Fitting an antibody to molybdenum cofactor guanylyltransferase

A protein surface that mixes oily and charged side chains poses a chemical problem: a binder must cover the oily parts without stranding polar groups away from water. Here an antibody Fv faces that problem on molybdenum cofactor guanylyltransferase from Collibacillus ludicampi. Every structure and every outcome is a computational prediction, not an experimental measurement.

Target: MGSPKALLPFAGRPLIAHLAERMLRLTDDVVVVTNEAERYHFLQNVRFQADLFPGQGPLAGVQAGLQQIRHEQAWVLGCDLPFVSVDILHRIGKIACEKQADAVIPYDETREYPVMAVYSKRTQQIAYELLRRRENRMRGFISVLTDRGFQIHRVSTEQFRDVDHRLLSFFNMNTPDDYRMALSLWDTFANGL

Starting design: VH: EVQLVESGGGLVQPGGSLRLSCAASGYTISDYPMNWVRQAPGKGLEWMGWIFNSDDYAIYADSVKGRFTFSLDTSKSTAYLQMNSLRAEDTAVYYCARGSYAGYFDYWGQGTLVTVSS VL: DIQMTQSPSSLSASVGDRVTITCKASQNINKYLAWYQQKPGKAPKALIYSASNLVSGVPYRFSGSGSGTDFTLTISSLQPEDFATYYCQQYISTPFTFGQGTKVEIK

Predicted structure:
């Protein structure tokens, strides 16, 4: 990978710095999963964890993070969501707590958002088993959780339009053009930060 | 120790082209944004844009978009500014400046003078 | 584009004086403001970031304050080496823009 999305600048600061600050408003137990922790030495008040399965995508990061958290549930956030809302994260955390859910996963008409979600710590064992077999897709992980009777709650993204009417929290930044789009929108979002 | 050294400035005619280099040492050039800032004689500072990681992530100010191109050669730890279709108003000292992760420009080169004269 | 306007454009002061330079943004930039010092023939040097945070190694006589649209750089006791031009710069959005500069002359 030649492009570290986590270090892309927004208002001169790396995206991951903005994301870590938002997560710290929700909890004091923030874990950044990386195999290159020294690249992120500028982050304050976070813990670092290497994953056991390098090269196996986001599920490997999810497993490592969930293993290391101090609580029974955690928000799991990908580094490609520049506009993620603390309010939306708070709401899905409330659902997870009230339902004692193993996962709370947003969805829309076209997809689920498994790396803007809440997972229980006990789900990391299923992720571990799948990664050992090189079954590293997030969709497969959720399917296995369902088959084994874990409590999965899916929530429509439409429920969040009162705080994020454009649903920018679910904008994935995958390409240079996505980054340019995100930069053009940042002025509006940054005033709310 | 982080150091930035610009080179390649000089005299050029209007409509001409010139390539500036910014040699970086003491860090991995692709890990931080490289900004280009110019200062016309006796005038203030003008941000021209930046490049981060690769050529695909370059951002340009409108005053230079389409005429100037930023690039990186990570193997040589060097950033380049290709200037085309030069105009008299492009006469300035050109600086490269590293963007810190706090957002300000923490290291600057010494500057290189470009004079566009007819 | 966000315009940054500094006041005054120049000033003269004696060693030991308290000097205040202001910077006004044409729209809300939150705290995303830096101050730079530039001596004749030299590159700019960062003094303050995030409106009030002192860059490491910068003397404590320099301080910054403000948020939103109105910002201030203060030199509490002017020293002979503080002769320079000072620029504010917003970095909330591209294009990043600088104030026109404030020249500080020591009498």

H: and L: mark the binder's heavy and light chains, each numbered sequentially, and unprefixed residues are the target's. Each trial mutates the working design, the best so far.

Trial 1. Are H:F52→V and L:Y32→F expected to enhance or reduce affinity?

Result: Expected to reduce it. The mutations shrink a CDR-H2 side chain and remove a CDR-L1 hydroxyl. Neither the start nor the variant docks convincingly, so contacts offer no explanation.

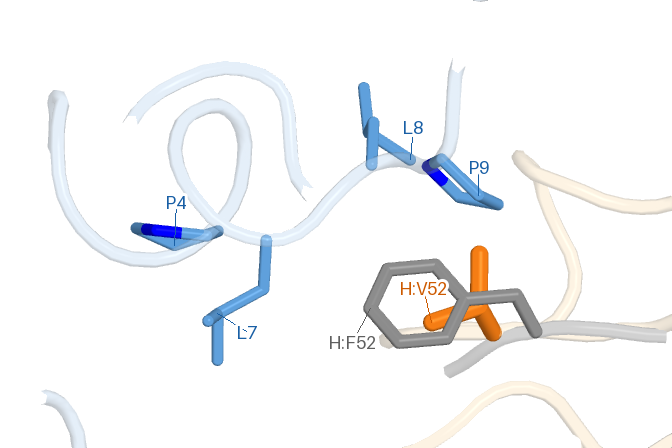
H:F52→V near P4, L7, L8 and P9, with the old side chain gray, the new one orange and target residues blue. Each close-up shows one of several predicted models, with close polar atoms joined by dashes; some don't hold up in repeat predictions, and the text doesn't count them.

Trial 2. Up, down or flat: where does predicted binding go with L:N30→K and L:T94→S?

Result: Up. A credible pose emerges, with L:K30 in CDR-L1 forming a salt bridge to E21 and L:S94 in CDR-L3 grazing D187. The charge pair may help anchor it, though neither mutation is tested alone. Both enter the working design.

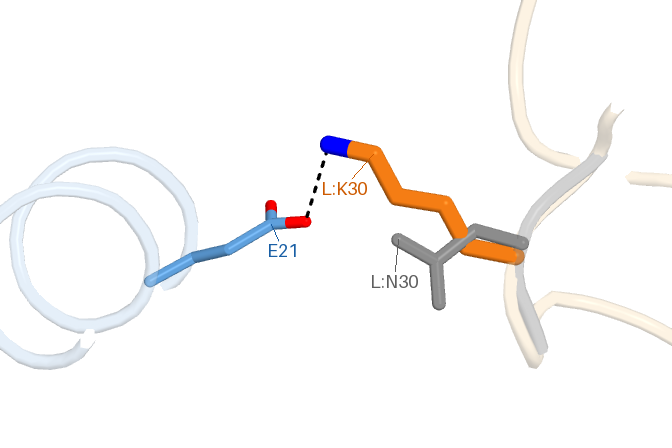
L:N30→K beside E21, with the old binder laid onto the new pose.

Trial 3. H:Y57→N, L:Y32→N and L:S93→L: keep or toss, on predicted binding?

Result: Toss; it worsens greatly. In the working design, H:Y57 in CDR-H2 rests on Y179 and R180, L:Y32 packs and hydrogen-bonds with R13 and E21, and L:S93 brushes A11. The variant has no reliable pose, perhaps because asparagine cannot replace either broad ring.

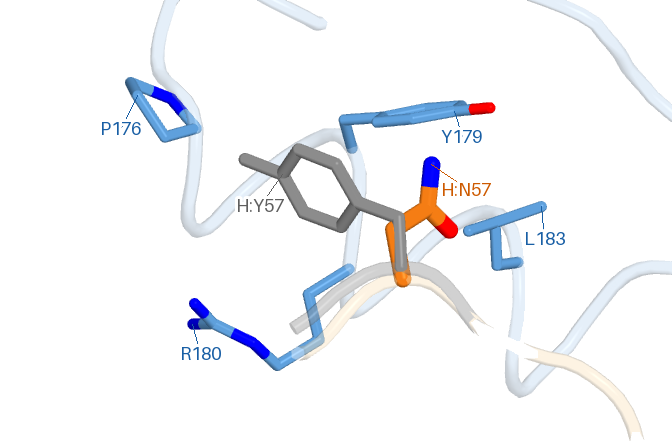
H:Y57→N near P176, Y179, R180 and L183, with the variant laid onto the earlier pose.

Trial 4. Would H:Y101→N, L:N53→R and L:S93→T strengthen the modelled grip?

Result: No, they weaken it. At the CDR-H3 position, asparagine keeps tyrosine's contacts with P14 and F42 but loses L7. L:R53 gives up a faint touch on Q44, while L:T93 packs against D187. The pose also shifts, trading the H:D56 salt bridge to R180 for one between H:D31 and R39, which obscures the cause.

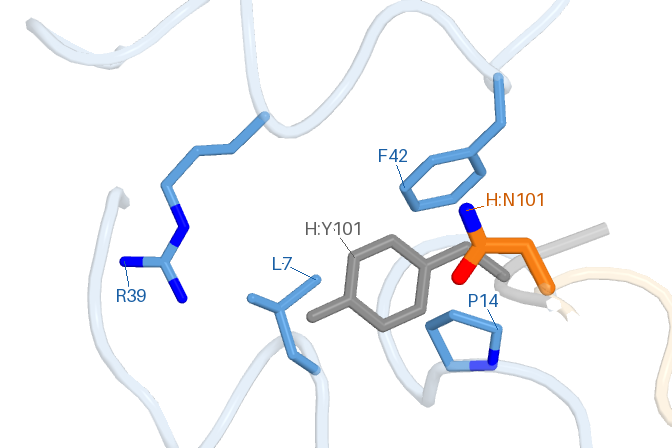
H:Y101→N among L7, P14, R39 and F42.

Trial 5. Would L:Y32→S and L:F96→M be a predicted gain or loss?

Result: A large loss, leaving no dependable pose. Serine is probably too short to reach R13 and E21 as tyrosine does, and flexible methionine replaces a ring lying against A11.

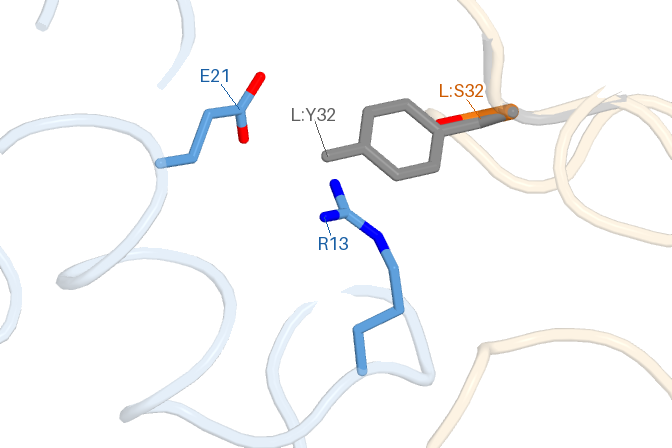
L:Y32→S near R13 and E21, with the variant laid onto the earlier pose.

Trial 6. Is computed binding lower or higher after H:Y101→G and L:S94→D?

Result: Much lower, and the docking becomes uncertain. Glycine leaves no side chain to cover L7, P14 and F42, while L:D94 would bring negative charge near D187. Either could be responsible.

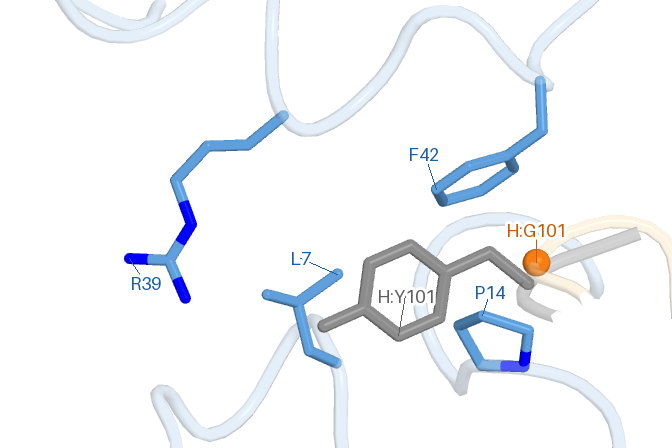
H:Y101→G with L7, P14, R39 and F42.

Trial 7. Should H:D56→V, H:Y57→F and H:Y101→W enhance or reduce predicted affinity?

Result: They reduce it. H:W101 retains tyrosine's three partners, and H:F57 stays on Y179 while exchanging R180 for P176. Valine cannot make the H:D56 salt bridge to R180, a plausible cost.

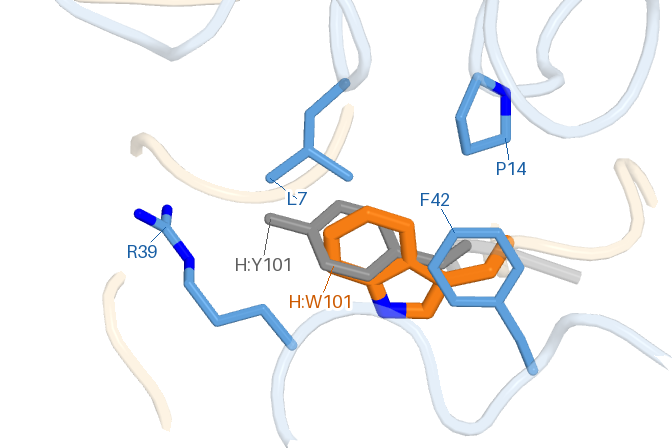
H:Y101→W against L7, P14, R39 and F42.

Trial 8. Does modelled binding go up, down or stay flat with H:S100→L, H:Y101→M and L:Y91→W?

Result: Sharply down, with no trustworthy pose. H:S100 only skims G12, and L:Y91 only skims A11 and R13. Larger residues may crowd this target loop, and the ring over L7, P14 and F42 is gone too.

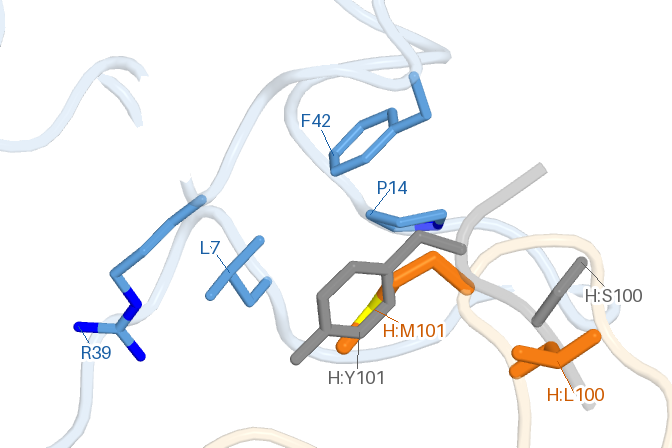
H:Y101→M and H:S100→L near L7, P14, R39 and F42.

Trial 9. H:D56→W, H:S100→D, L:S93→L and L:F96→R: keep or toss?

Result: Toss; predicted binding worsens. H:W56 has a backbone hydrogen bond with R180 in place of the salt bridge, and H:D100 still just grazes G12. L:L93 moves from brushing A11 to packing on D187 and N191, while L:R96 swaps packing on A11 for a hydrogen bond to its backbone. The new contacts apparently do not repay those lost.

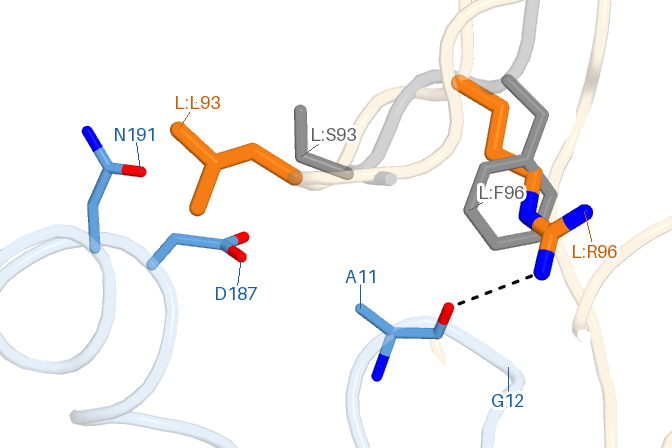
L:S93→L and L:F96→R with A11, G12, D187 and N191.

Trial 10. Would H:A102→D, L:I92→R and L:P95→R tighten the predicted grip?

Result: Yes, they tighten it. Where isoleucine hardly reaches A11, L:R92 in CDR-L3 hydrogen-bonds to N191 and the backbones of W186 and D187. Arginine's long reach and multiple donors seem suited to this helix end. H:D102 still only brushes R13, and L:R95, like the proline, makes no lasting contact.

The pose shifts: H:D31 pairs with R39, H:F52 meets L7, H:W50 moves from L183 to Y179, and H:D56 loses its salt bridge. A similar shift accompanies the loss in trial 4, so L:R92 is the likelier contributor, though it is not isolated. All three mutations carry forward.

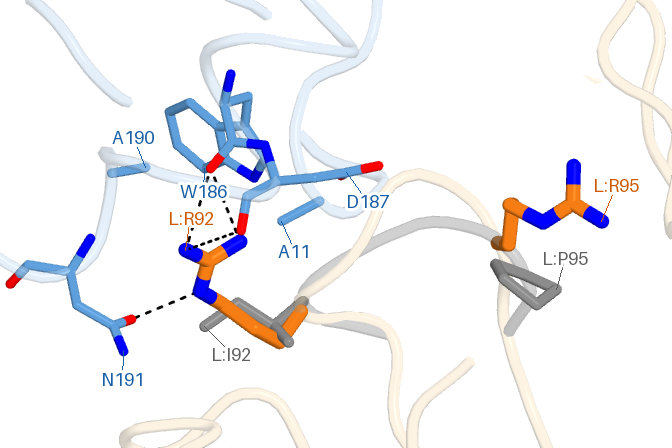
L:I92→R and L:P95→R with A11, W186, D187, A190 and N191, the old binder laid onto the new pose.

Trial 11. Are H:S54→N, H:D56→E and H:Y101→H a gain or a loss for computed binding?

Result: Neither one. H:N54, like the serine, stays off the target. H:E56 keeps aspartate's packing on P176 and backbone hydrogen bond with R180, and histidine's smaller ring still covers P14 and F42. The working design stands.

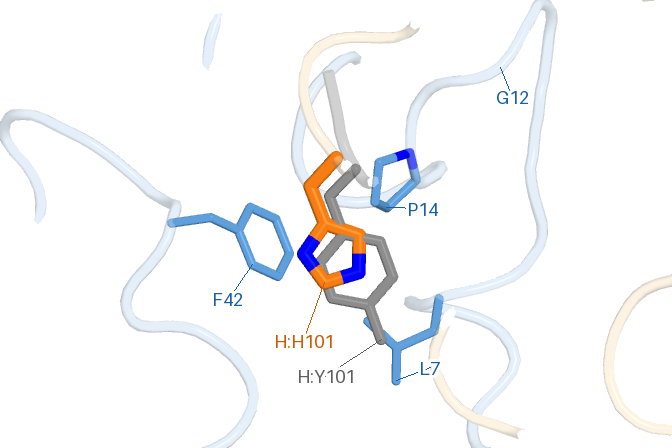
H:Y101→H near L7, G12, P14 and F42.

Trial 12. Is binding expected to be lower or higher after H:S30→T, H:Y57→R and L:K30→R?

Result: Far lower. H:T30 grazes S3 as before, but H:R57 holds only Y179, where tyrosine also covers L8 and P176. L:R30 leaves lysine's contact with N191 and approaches the like-charged R25. Lost packing and repulsion may both count, and the H:D31 salt bridge disappears as well.

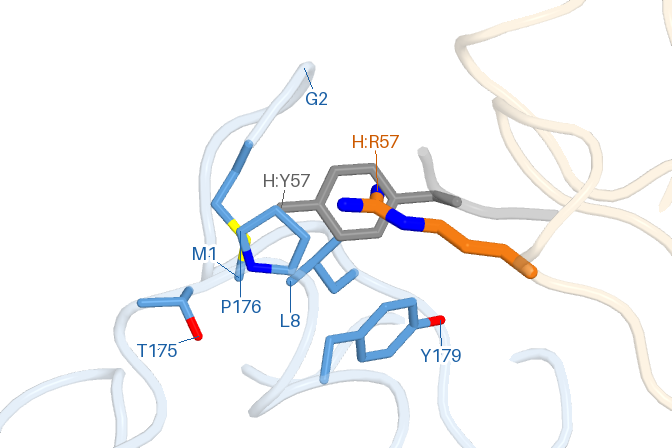
H:Y57→R among M1, G2, L8, T175, P176 and Y179.

Trial 13. Are H:Y101→H and L:S94→T predicted to enhance or reduce affinity?

Result: To reduce it. Histidine again keeps P14 and F42. Threonine preserves serine's contact with L183 and hydrogen bonds with D187, and adds packing on W186 and D187. Trial 11 tolerates the histidine, casting some suspicion on the threonine, but these contacts do not explain the decline.

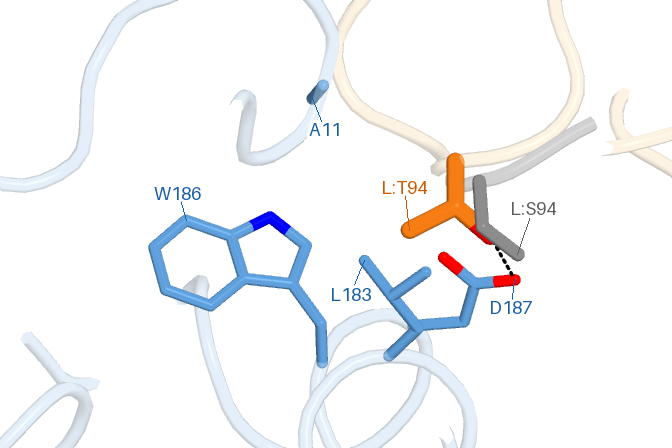
L:S94→T with A11, L183, W186 and D187.

Trial 14. Up, down or flat for predicted binding: H:S30→E, H:W50→L, L:Y91→V and L:F96→N?

Result: Far down. H:W50 in CDR-H2 spans P9 and Y179, whereas leucine scarcely reaches P9. H:E30 and L:N96 lose light touches on S3 and G12 respectively, while L:V91 still skims A11 and G12. L:R92 also drops a bond to W186. Losing tryptophan's broad face is a likely part of the cost.

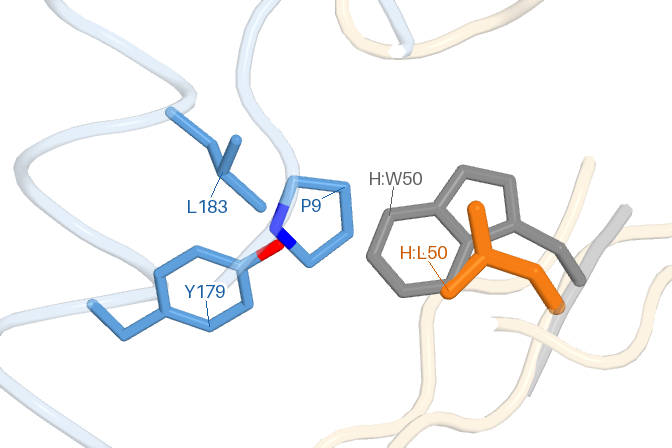
H:W50→L near P9, Y179 and L183.

Trial 15. H:P33→I, H:N53→D, H:D56→E and H:Y101→H: keep or toss?

Result: Keep; modelled binding improves. H:I33 in CDR-H1 extends proline's packing on P9 to G12. H:D53 keeps the hydrogen bond to S3 but leaves G2, H:E56 adds a salt bridge to R180, and H:H101 holds P14 and F42. Elsewhere, L:S93 and L:S94 gain hydrogen bonds to D187 and the A11 backbone. H:D56→E and H:Y101→H also appear in the neutral trial 11, suggesting that H:I33 or H:D53 matters, perhaps in concert with them. All four join the working design.

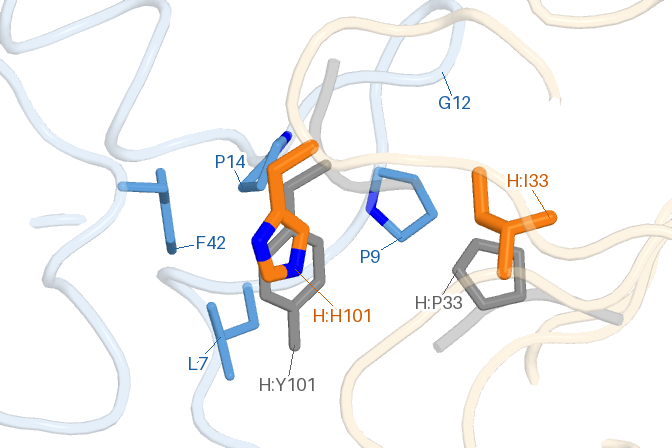
H:Y101→H and H:P33→I with L7, P9, G12, P14 and F42.

Trial 16. Would L:Y32→K and L:R92→K strengthen the computed grip?

Result: No, they weaken it. L:K32 puts positive charge beside R13, which tyrosine merely brushes. L:K92 keeps the hydrogen bond to N191 but loses arginine's bonds to the W186 and D187 backbones and its packing on A190 and N191. Lysine's single amino group probably cannot serve so many partners.

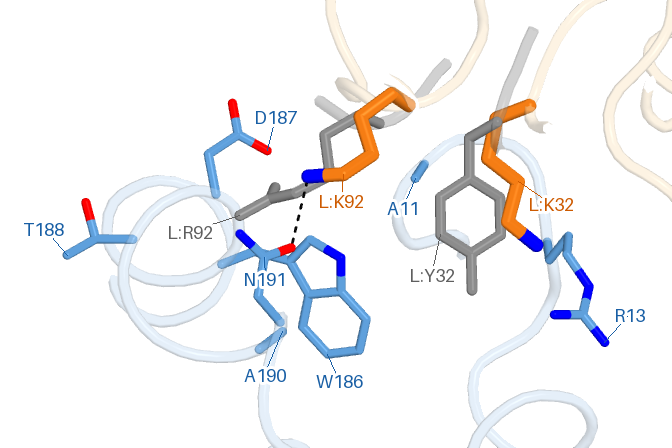
L:R92→K and L:Y32→K with A11, R13, W186, D187, T188, A190 and N191.

The best design overall combines the mutations of trials 2, 10 and 15. It is predicted to bind far better than the start, through a confidently modelled interface.

Final design: VH: EVQLVESGGGLVQPGGSLRLSCAASGYTISDYIMNWVRQAPGKGLEWMGWIFDSDEYAIYADSVKGRFTFSLDTSKSTAYLQMNSLRAEDTAVYYCARGSHDGYFDYWGQGTLVTVSS VL: DIQMTQSPSSLSASVGDRVTITCKASQNIKKYLAWYQQKPGKAPKALIYSASNLVSGVPYRFSGSGSGTDFTLTISSLQPEDFATYYCQQYRSSRFTFGQGTKVEIK

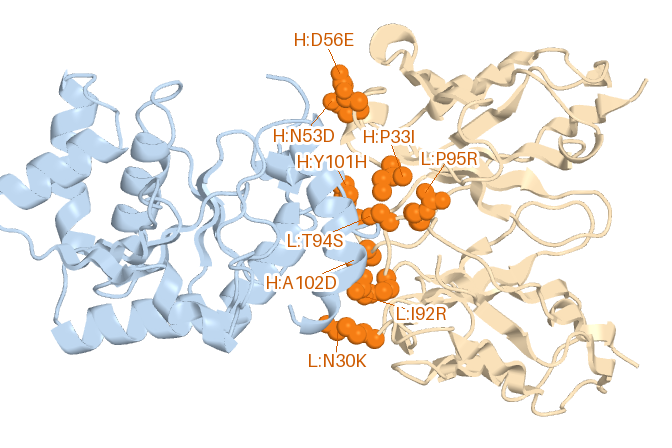
The final complex, with the target pale blue, the binder pale orange and side chains that differ from the start as orange spheres.

The predictions favor a binder that covers the target's L7–P14 loop and the nearby P176 and Y179 with nonpolar surface. Aromatics at H:50, H:52 and H:57 do much of this, joined by isoleucine at H:33, a histidine or tyrosine ring at H:101 and phenylalanine at L:96. Around that core, they favor acids at H:31 and H:56 facing R39 and R180, and a hydrogen-bonding residue at H:53 for S3. The helix end from W186 to N191 suits polar partners: arginine at L:92, lysine at L:30 and serine at L:93, with L:S94 reaching the A11 backbone.

Because mutations come in groups, these preferences are inferences. The predictions argue against stripping away the core aromatics or L:Y32, adding bulk beside A11 and G12, and placing like charges next to R13, R25 or D187.